Minibinder design against SsrA-binding protein

The target was SsrA-binding protein from Chloroflexota: MESKILASNKSAKRDFEILKYFEAGLSLLGPEVKSIRQGNISIRESYARIVNNEVFLFNCHIAITGKHQFNDIESKRSKKLLLNKKEITFLKKETQSKNLTLVPIKIYSKKHILKIEIGLARGKKKYEKRKVIIERERARESMRALKNNK

The starting design was a 77-residue minibinder: ETLKELMKKLIKFFEKKYGKKDSKSFKEAIKKLKKLAEDEDVYDFEAAAQRLFGEYGDKEDEDEFAELLQKILEAAQ

The two are predicted to dock like this:
Amino acid sequence: MESKILASNKSAKRDFEILKYFEAGLSLLGPEVKSIRQGNISIRESYARIVNNEVFLFNCHIAITGKHQFNDIESKRSKKLLLNKKEITFLKKETQSKNLTLVPIKIYSKKHILKIEIGLARGKKKYEKRKVIIERERARESMRALKNNK
Amino acid sequence: ETLKELMKKLIKFFEKKYGKKDSKSFKEAIKKLKKLAEDEDVYDFEAAAQRLFGEYGDKEDEDEFAELLQKILEAAQ
């Protein structure tokens, strides 16, 4: 099956031990789909969190082309990831009970279908030292982002 | 085949495969796709179709969905 990588998080395997991979769809706007296909997307500083039994991608930058007044607010809106209920239930259990995190790995096109690969991962020593601070900051940031996007 | 006919074909694919579940969310998504197809709004149609397949689609239907989507994108160029 032919696939084309559109963005990758090269540091993911350096900073995390990936225990299991999941393929998800993305809930995107039309202009975002166009921009992603052109490679105008970065997931380097992005993260995934489960909120209200849904999985969201935060801090994923998609550059919207061709408009004067577009700014970073629209380009960084939170994006819902599309997984089935069994997958979400499993991920919620694993992240809560085993203190694991969700790491964006890559965004790709699979026969024109846009997909994201996320990893269920354990942080390596460096990440684990800062995990409490990082997770607190992400909880605040994700709550603000979801209120702005609805 | 015209762009609009291909868009309607993809809508029928969703209705045939997943319409029996008949959820409120699914019905709303289908109405949105029909409006976008009527307006020939390819960018928003593609985004909505990929979202609907991501929420309701089975992996065994992925190749059929991909083929229908590819034809729409080719016709729009």

All structures were modelled, and every effect on binding is a prediction rather than a measurement.

With binder Lys8 to Glu and Tyr43 to Asp, predicted affinity decreased, and the starting design remained the running best. Lys8 in helix 1 had no steady target contact, while Tyr43 in helix 3 rested against target Gly30 and Lys34. The candidate could not be placed reliably on the target, and neither replacement could be blamed alone.

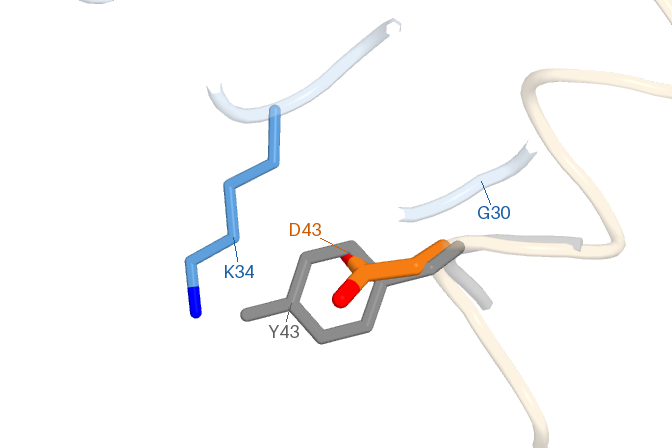
Binder Tyr43 to Asp beside target Gly30 and Lys34, with the old side chain gray, the new one orange and target residues blue. Dashes in these pictures mark polar contacts in a single prediction; the text counts only contacts that most of the models share.

The form with Gln50 to Arg and Ala66 to Val was predicted to perform far worse than the running best. Gln50 in helix 3 had hydrogen-bonded to the backbone of target His112 and Leu114, and Ala66 in helix 4 had lain against target Lys111 and Ile113. No convincing complex formed, perhaps because those bonds were lost or the larger side chains crowded this stretch.

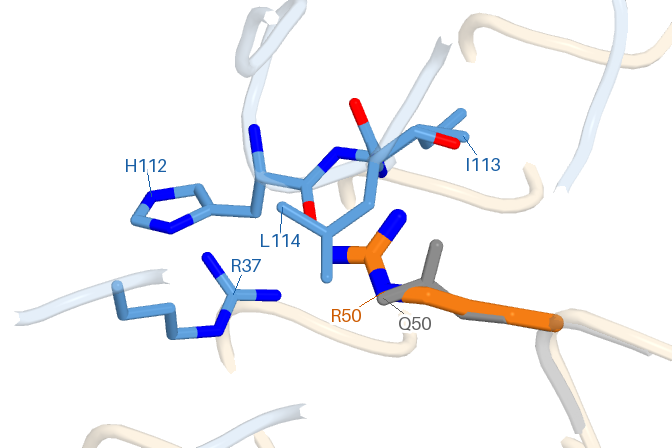
Binder Gln50 to Arg, overlaid on the earlier pose, near target His112, Ile113 and Leu114.

For Gln70 to Leu, the computed verdict on binding was little change, and the replacement was not kept. Both side chains reached from helix 4 to target His112, suggesting that the amide was dispensable. A salt bridge appeared between binder Lys59 and target Glu23 without evident benefit.

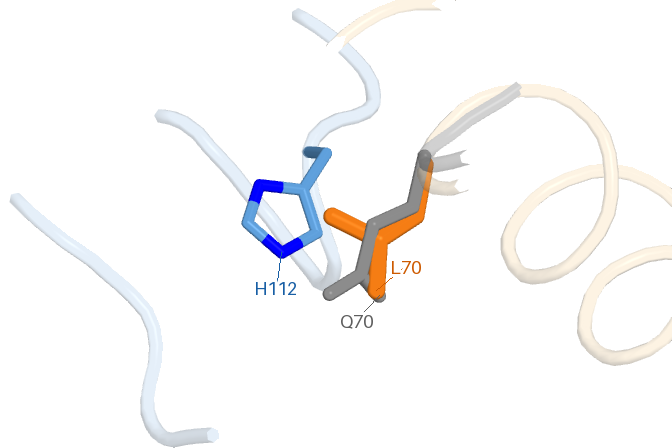
Binder Gln70 to Leu beside target His112.

The mutant with Tyr43 to Arg and Asp44 to Ala was expected to bind far less avidly than the running best. Tyr43 had touched target Gly30 and Lys34, while Asp44 only grazed target Gly30 and Pro31. The candidate had no dependable placement. Adding a positive charge and removing a negative one near the target's lysine may have been unfavorable.

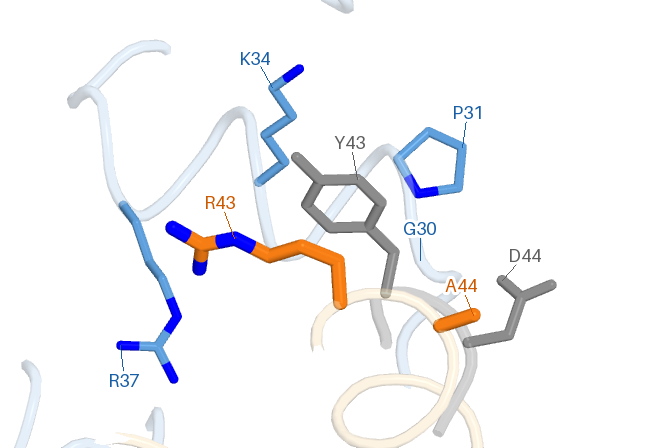
Binder Tyr43 to Arg and Asp44 to Ala near target Gly30, Pro31, Lys34 and Arg37.

When Glu62 to Asn and Leu73 to Asn were introduced, the predicted complex was far weaker. In helix 4, Glu62 had formed salt bridges with target Lys110 and Lys115, and Leu73 had leaned on target His112. A short, neutral asparagine cannot supply those bridges, which may explain why the binding arrangement became uncertain.

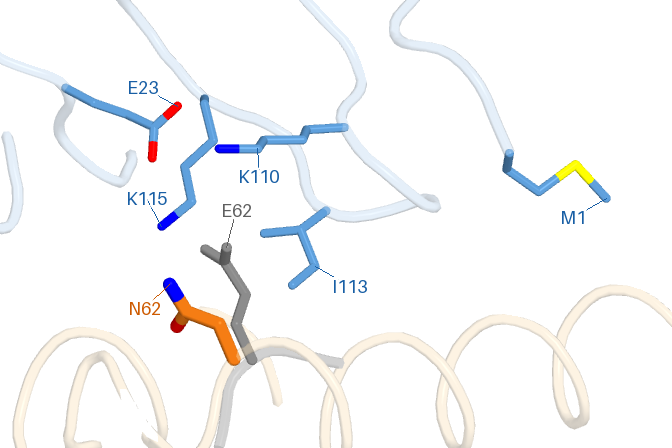
Binder Glu62 to Asn near target Glu23, Lys110, Ile113 and Lys115.

The binder bearing Ala47 to Leu greatly underperformed the running best in the predictions. The alanine's methyl group in helix 3 had sat against target Leu29, and with leucine no reliable complex emerged. There was probably too little room for a larger side chain, even a hydrophobic one.

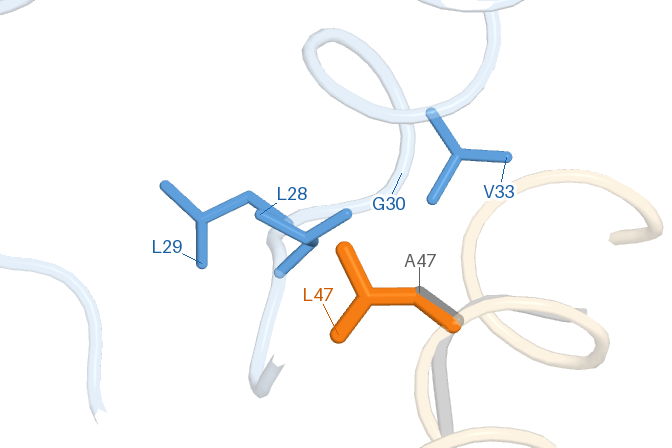
Binder Ala47 to Leu, overlaid on the earlier pose, near target Leu28, Leu29, Gly30 and Val33.

With Glu62 to Leu alone, predicted affinity fell sharply. The glutamate had touched target Ile113 and paired with target Lys110 and Lys115, although it also lay near the like-charged target Glu23. The leucine form found no settled position, suggesting that attraction to the lysines outweighed that repulsion and that hydrophobic contact was no substitute.

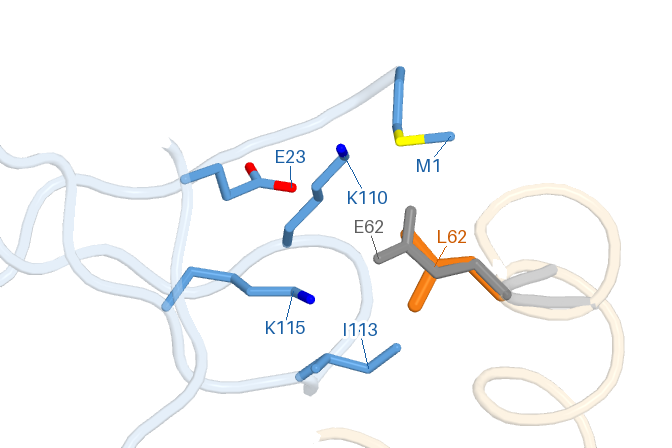
Binder Glu62 to Leu, overlaid on the earlier pose, near target Glu23, Lys110, Ile113 and Lys115.

The form with Gln50 to Met and Leu73 to Tyr performed far worse in the models than the running best, still the starting design. Its placement was unreliable. Methionine is close to glutamine in size but lacks the amide that bonded to the backbone of target His112 and Leu114. That loss was a plausible cause, though a bulky Tyr73 beside target His112 may have contributed.

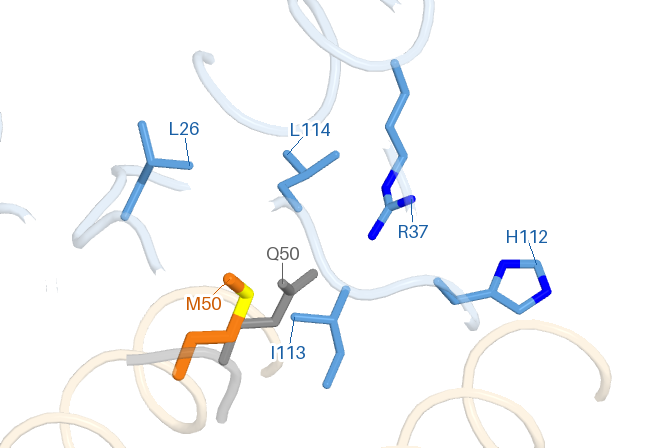
Binder Gln50 to Met near target His112, Ile113 and Leu114.

For Tyr43 to Asp with Gly54 to Trp, the computed verdict on binding was improvement, and both were carried forward. Gly54 in helix 3 had only brushed target Leu82, whereas tryptophan spread across target Ala24, Gly25, Leu82 and Lys115. Asp43 kept the contacts with target Gly30 and Lys34, while binder Ala47 and Arg51 lost theirs with target Leu29 and Ser27, respectively. The large ring probably helped by covering unused, partly hydrophobic surface, although it was never tried alone.

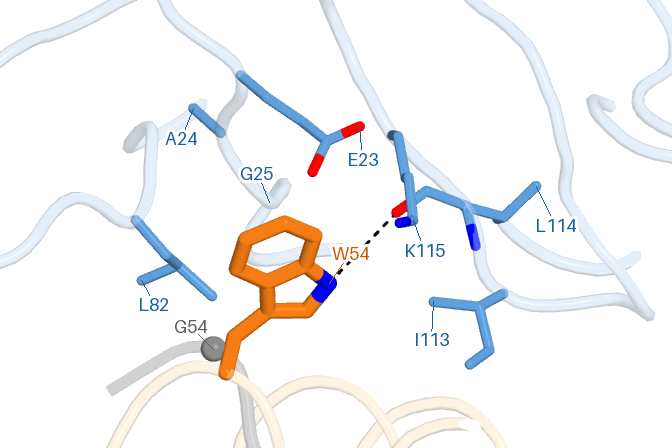
Binder Gly54 to Trp near target Ala24, Gly25, Leu82 and Lys115.

The Ala66 to Gly mutant was expected to bind more avidly, and it became the running best. Alanine had pressed on target Lys111 and Ile113, while glycine only skimmed target Lys111 and His112. Elsewhere, binder Glu46 gained packing against target Arg37, and binder Phe53 against target Ile113. Removing the methyl group may have let the helices settle closer to the target.

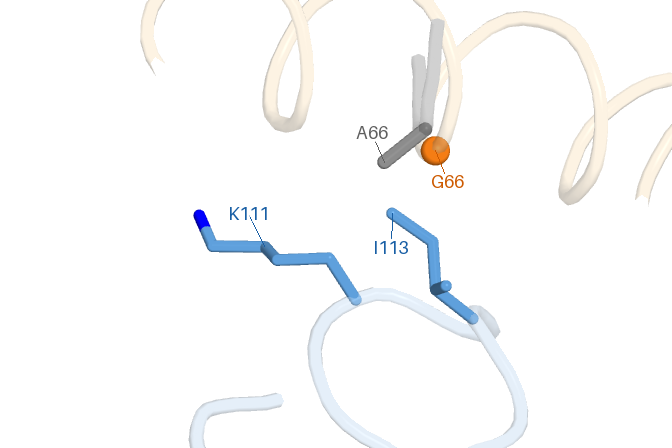
Binder Ala66 to Gly beside target Lys111 and Ile113.

When Gln70 to Glu was introduced, the modelled complex was about as tight as before, and Gln70 was retained. Contact with target His112 persisted, although binder Glu46 and Leu73 stopped packing against target Arg37. As with leucine, the position seemed fairly indifferent to side-chain chemistry.

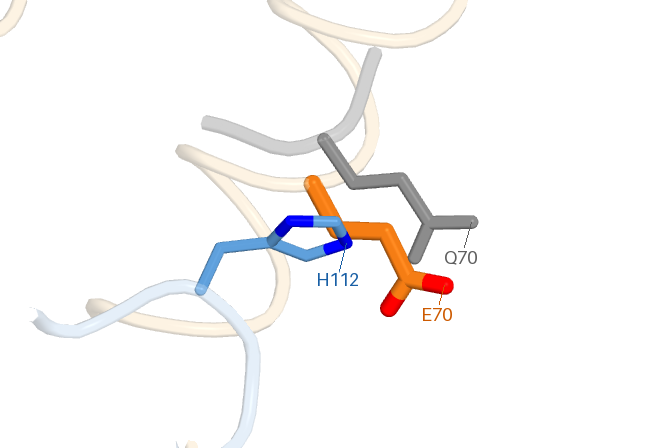
Binder Gln70 to Glu beside target His112.

The binder bearing Glu46 to Arg was predicted to underperform the running best by a wide margin. Glu46 in helix 3 had lain against target Val33 and formed a salt bridge with target Arg37. Reversing the charge presumably turned attraction into repulsion, and no trustworthy bound structure was found.

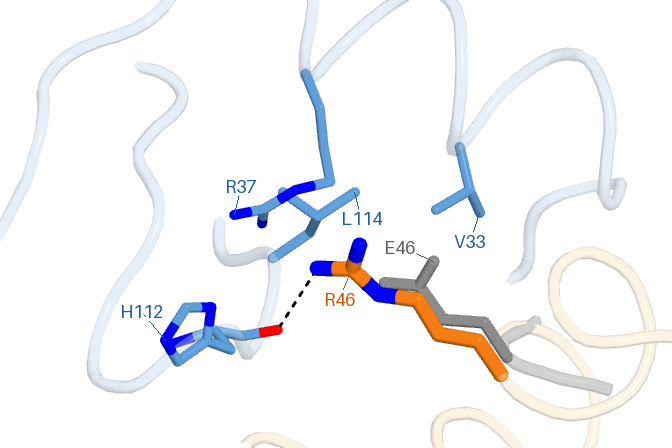
Binder Glu46 to Arg near target Val33 and Arg37.

With Asp43 to Asn, predicted affinity stayed roughly level, so Asp43 remained. The similarly shaped amide met target Gly30 and Lys34 just as the acid had. A negative charge here apparently mattered little, despite the nearby lysine.

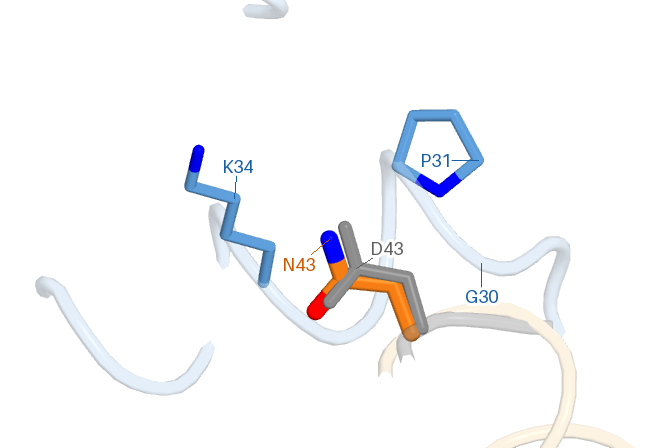
Binder Asp43 to Asn near target Gly30, Pro31 and Lys34.

The form with Gln50 to Trp and Glu62 to Gln was computed to perform far worse than the running best. Gln50 had bonded to the backbone of target His112 and Leu114, and Glu62 had paired with target Lys115. The candidate could not be positioned with confidence. Either the bulky ring or the lost charge could have been responsible.

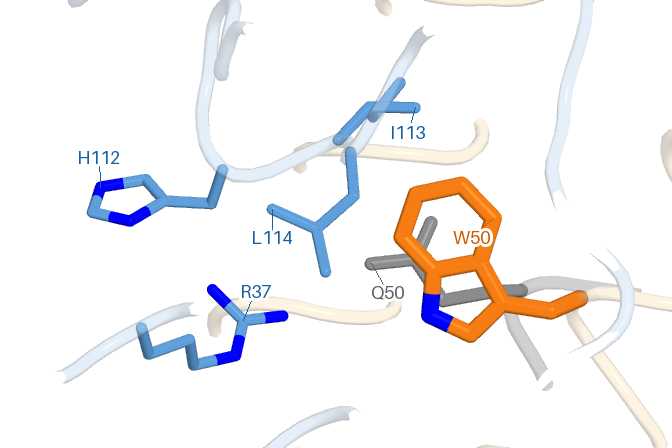
Binder Gln50 to Trp near target His112, Ile113 and Leu114.

For Asp44 to Ser with Glu62 to Leu, the predicted verdict on binding was severe impairment. Asp44 had by then acquired a hydrogen bond to the backbone of target Gly30, a residue that serine scarcely reached. Leu62 touched target Lys111 and Ile113 but could not pair with target Lys115. Binder Trp54 also lost a hydrogen bond to the backbone of target Leu114, and binder Lys59 a salt bridge with target Glu23. The new packing apparently could not offset these polar losses.

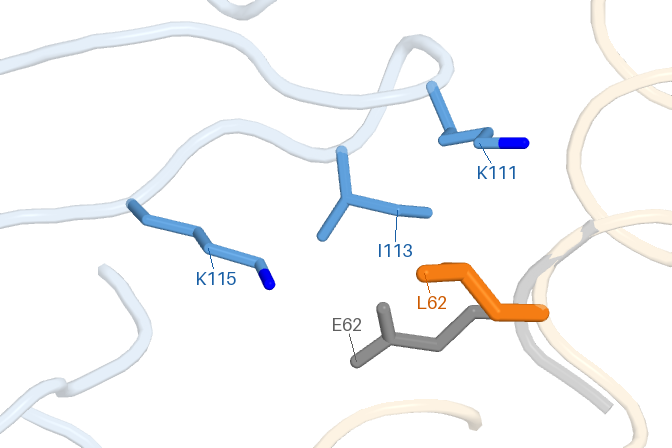
Binder Glu62 to Leu near target Lys111, Ile113 and Lys115.

When Glu46 to Tyr and Glu62 to Trp were introduced, the computed complex was far weaker. Large aromatic groups displaced the acids that had paired with target Arg37 and Lys115, and no clear binding arrangement remained. Lost charge pairing was a likely cause, possibly compounded by crowding.

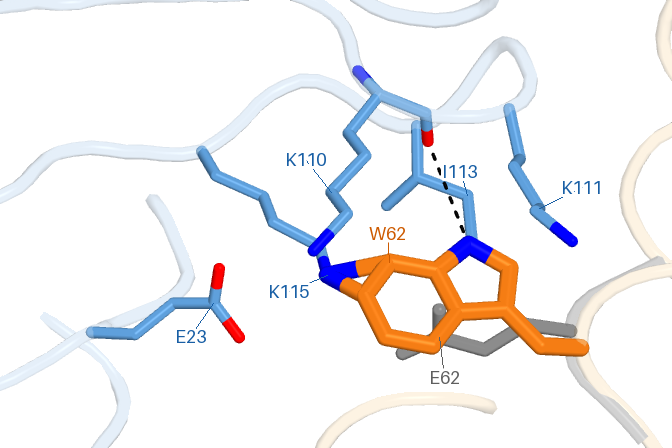
Binder Glu62 to Trp near target Lys110, Lys111, Ile113 and Lys115.

The binder bearing Arg51 to Tyr and Leu73 to Gln outperformed the running best in the predictions, and both replacements were kept. Tyr51 in helix 3 lay on target Ser27 and Leu82, as arginine had in the running best, but lacked its hydrogen bond to the backbone of target Leu28. Gln73 preserved leucine's contact with target Arg37 and added target His112. Binder Gln50 and Trp54 lost their bonds to the backbone of target His112 and Leu114, respectively, so the contacts did not readily explain the gain. Shedding a positive charge near a basic surface may have helped.

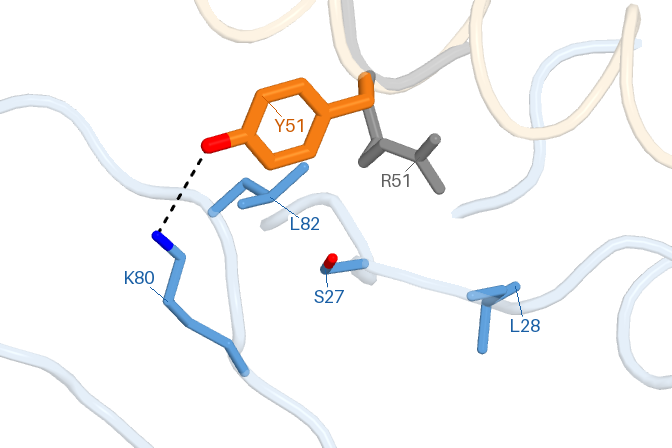
Binder Arg51 to Tyr near target Ser27, Leu28, Lys80 and Leu82.

The best design overall combined Tyr43 to Asp, Arg51 to Tyr, Gly54 to Trp, Ala66 to Gly and Leu73 to Gln. It had a confidently modelled interface and was predicted to bind far better than the starting design.

Its sequence was: ETLKELMKKLIKFFEKKYGKKDSKSFKEAIKKLKKLAEDEDVDDFEAAAQYLFWEYGDKEDEDEFGELLQKIQEAAQ

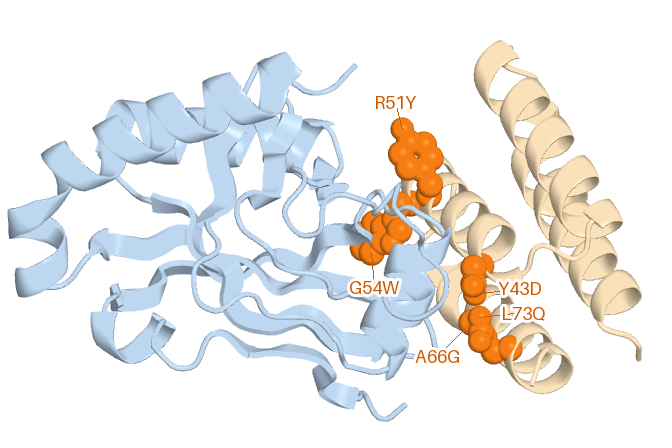
The whole final complex, with the target pale blue, the binder pale orange and side chains that differ from the start as orange spheres.

The predictions favored a binder whose helices 3 and 4 presented acids to the target's basic side chains. Binder Glu46 paired with target Arg37 and binder Glu62 with target Lys115, and replacing either alone was very costly. Binder Asp63 and Lys59 paired with target Lys111 and Glu23, respectively, but were never varied. The predictions also favored keeping binder Gln50 and Asp44, whose polar groups bonded to the target backbone at Leu114 and Gly30, although that evidence came only from paired replacements.

Preferred size depended on the site. The favored binder had aromatic rings at positions 51 and 54, around target Leu82, and glutamine at 73, each introduced alongside another replacement. It had small residues at 47 and 66. Binder position 70 accepted glutamine, leucine or glutamate, and position 43 accepted aspartate or asparagine. The predictions argued against a positive charge at binder position 46, loss of the acid at 62, loss of the amide at 50 and added bulk at 47.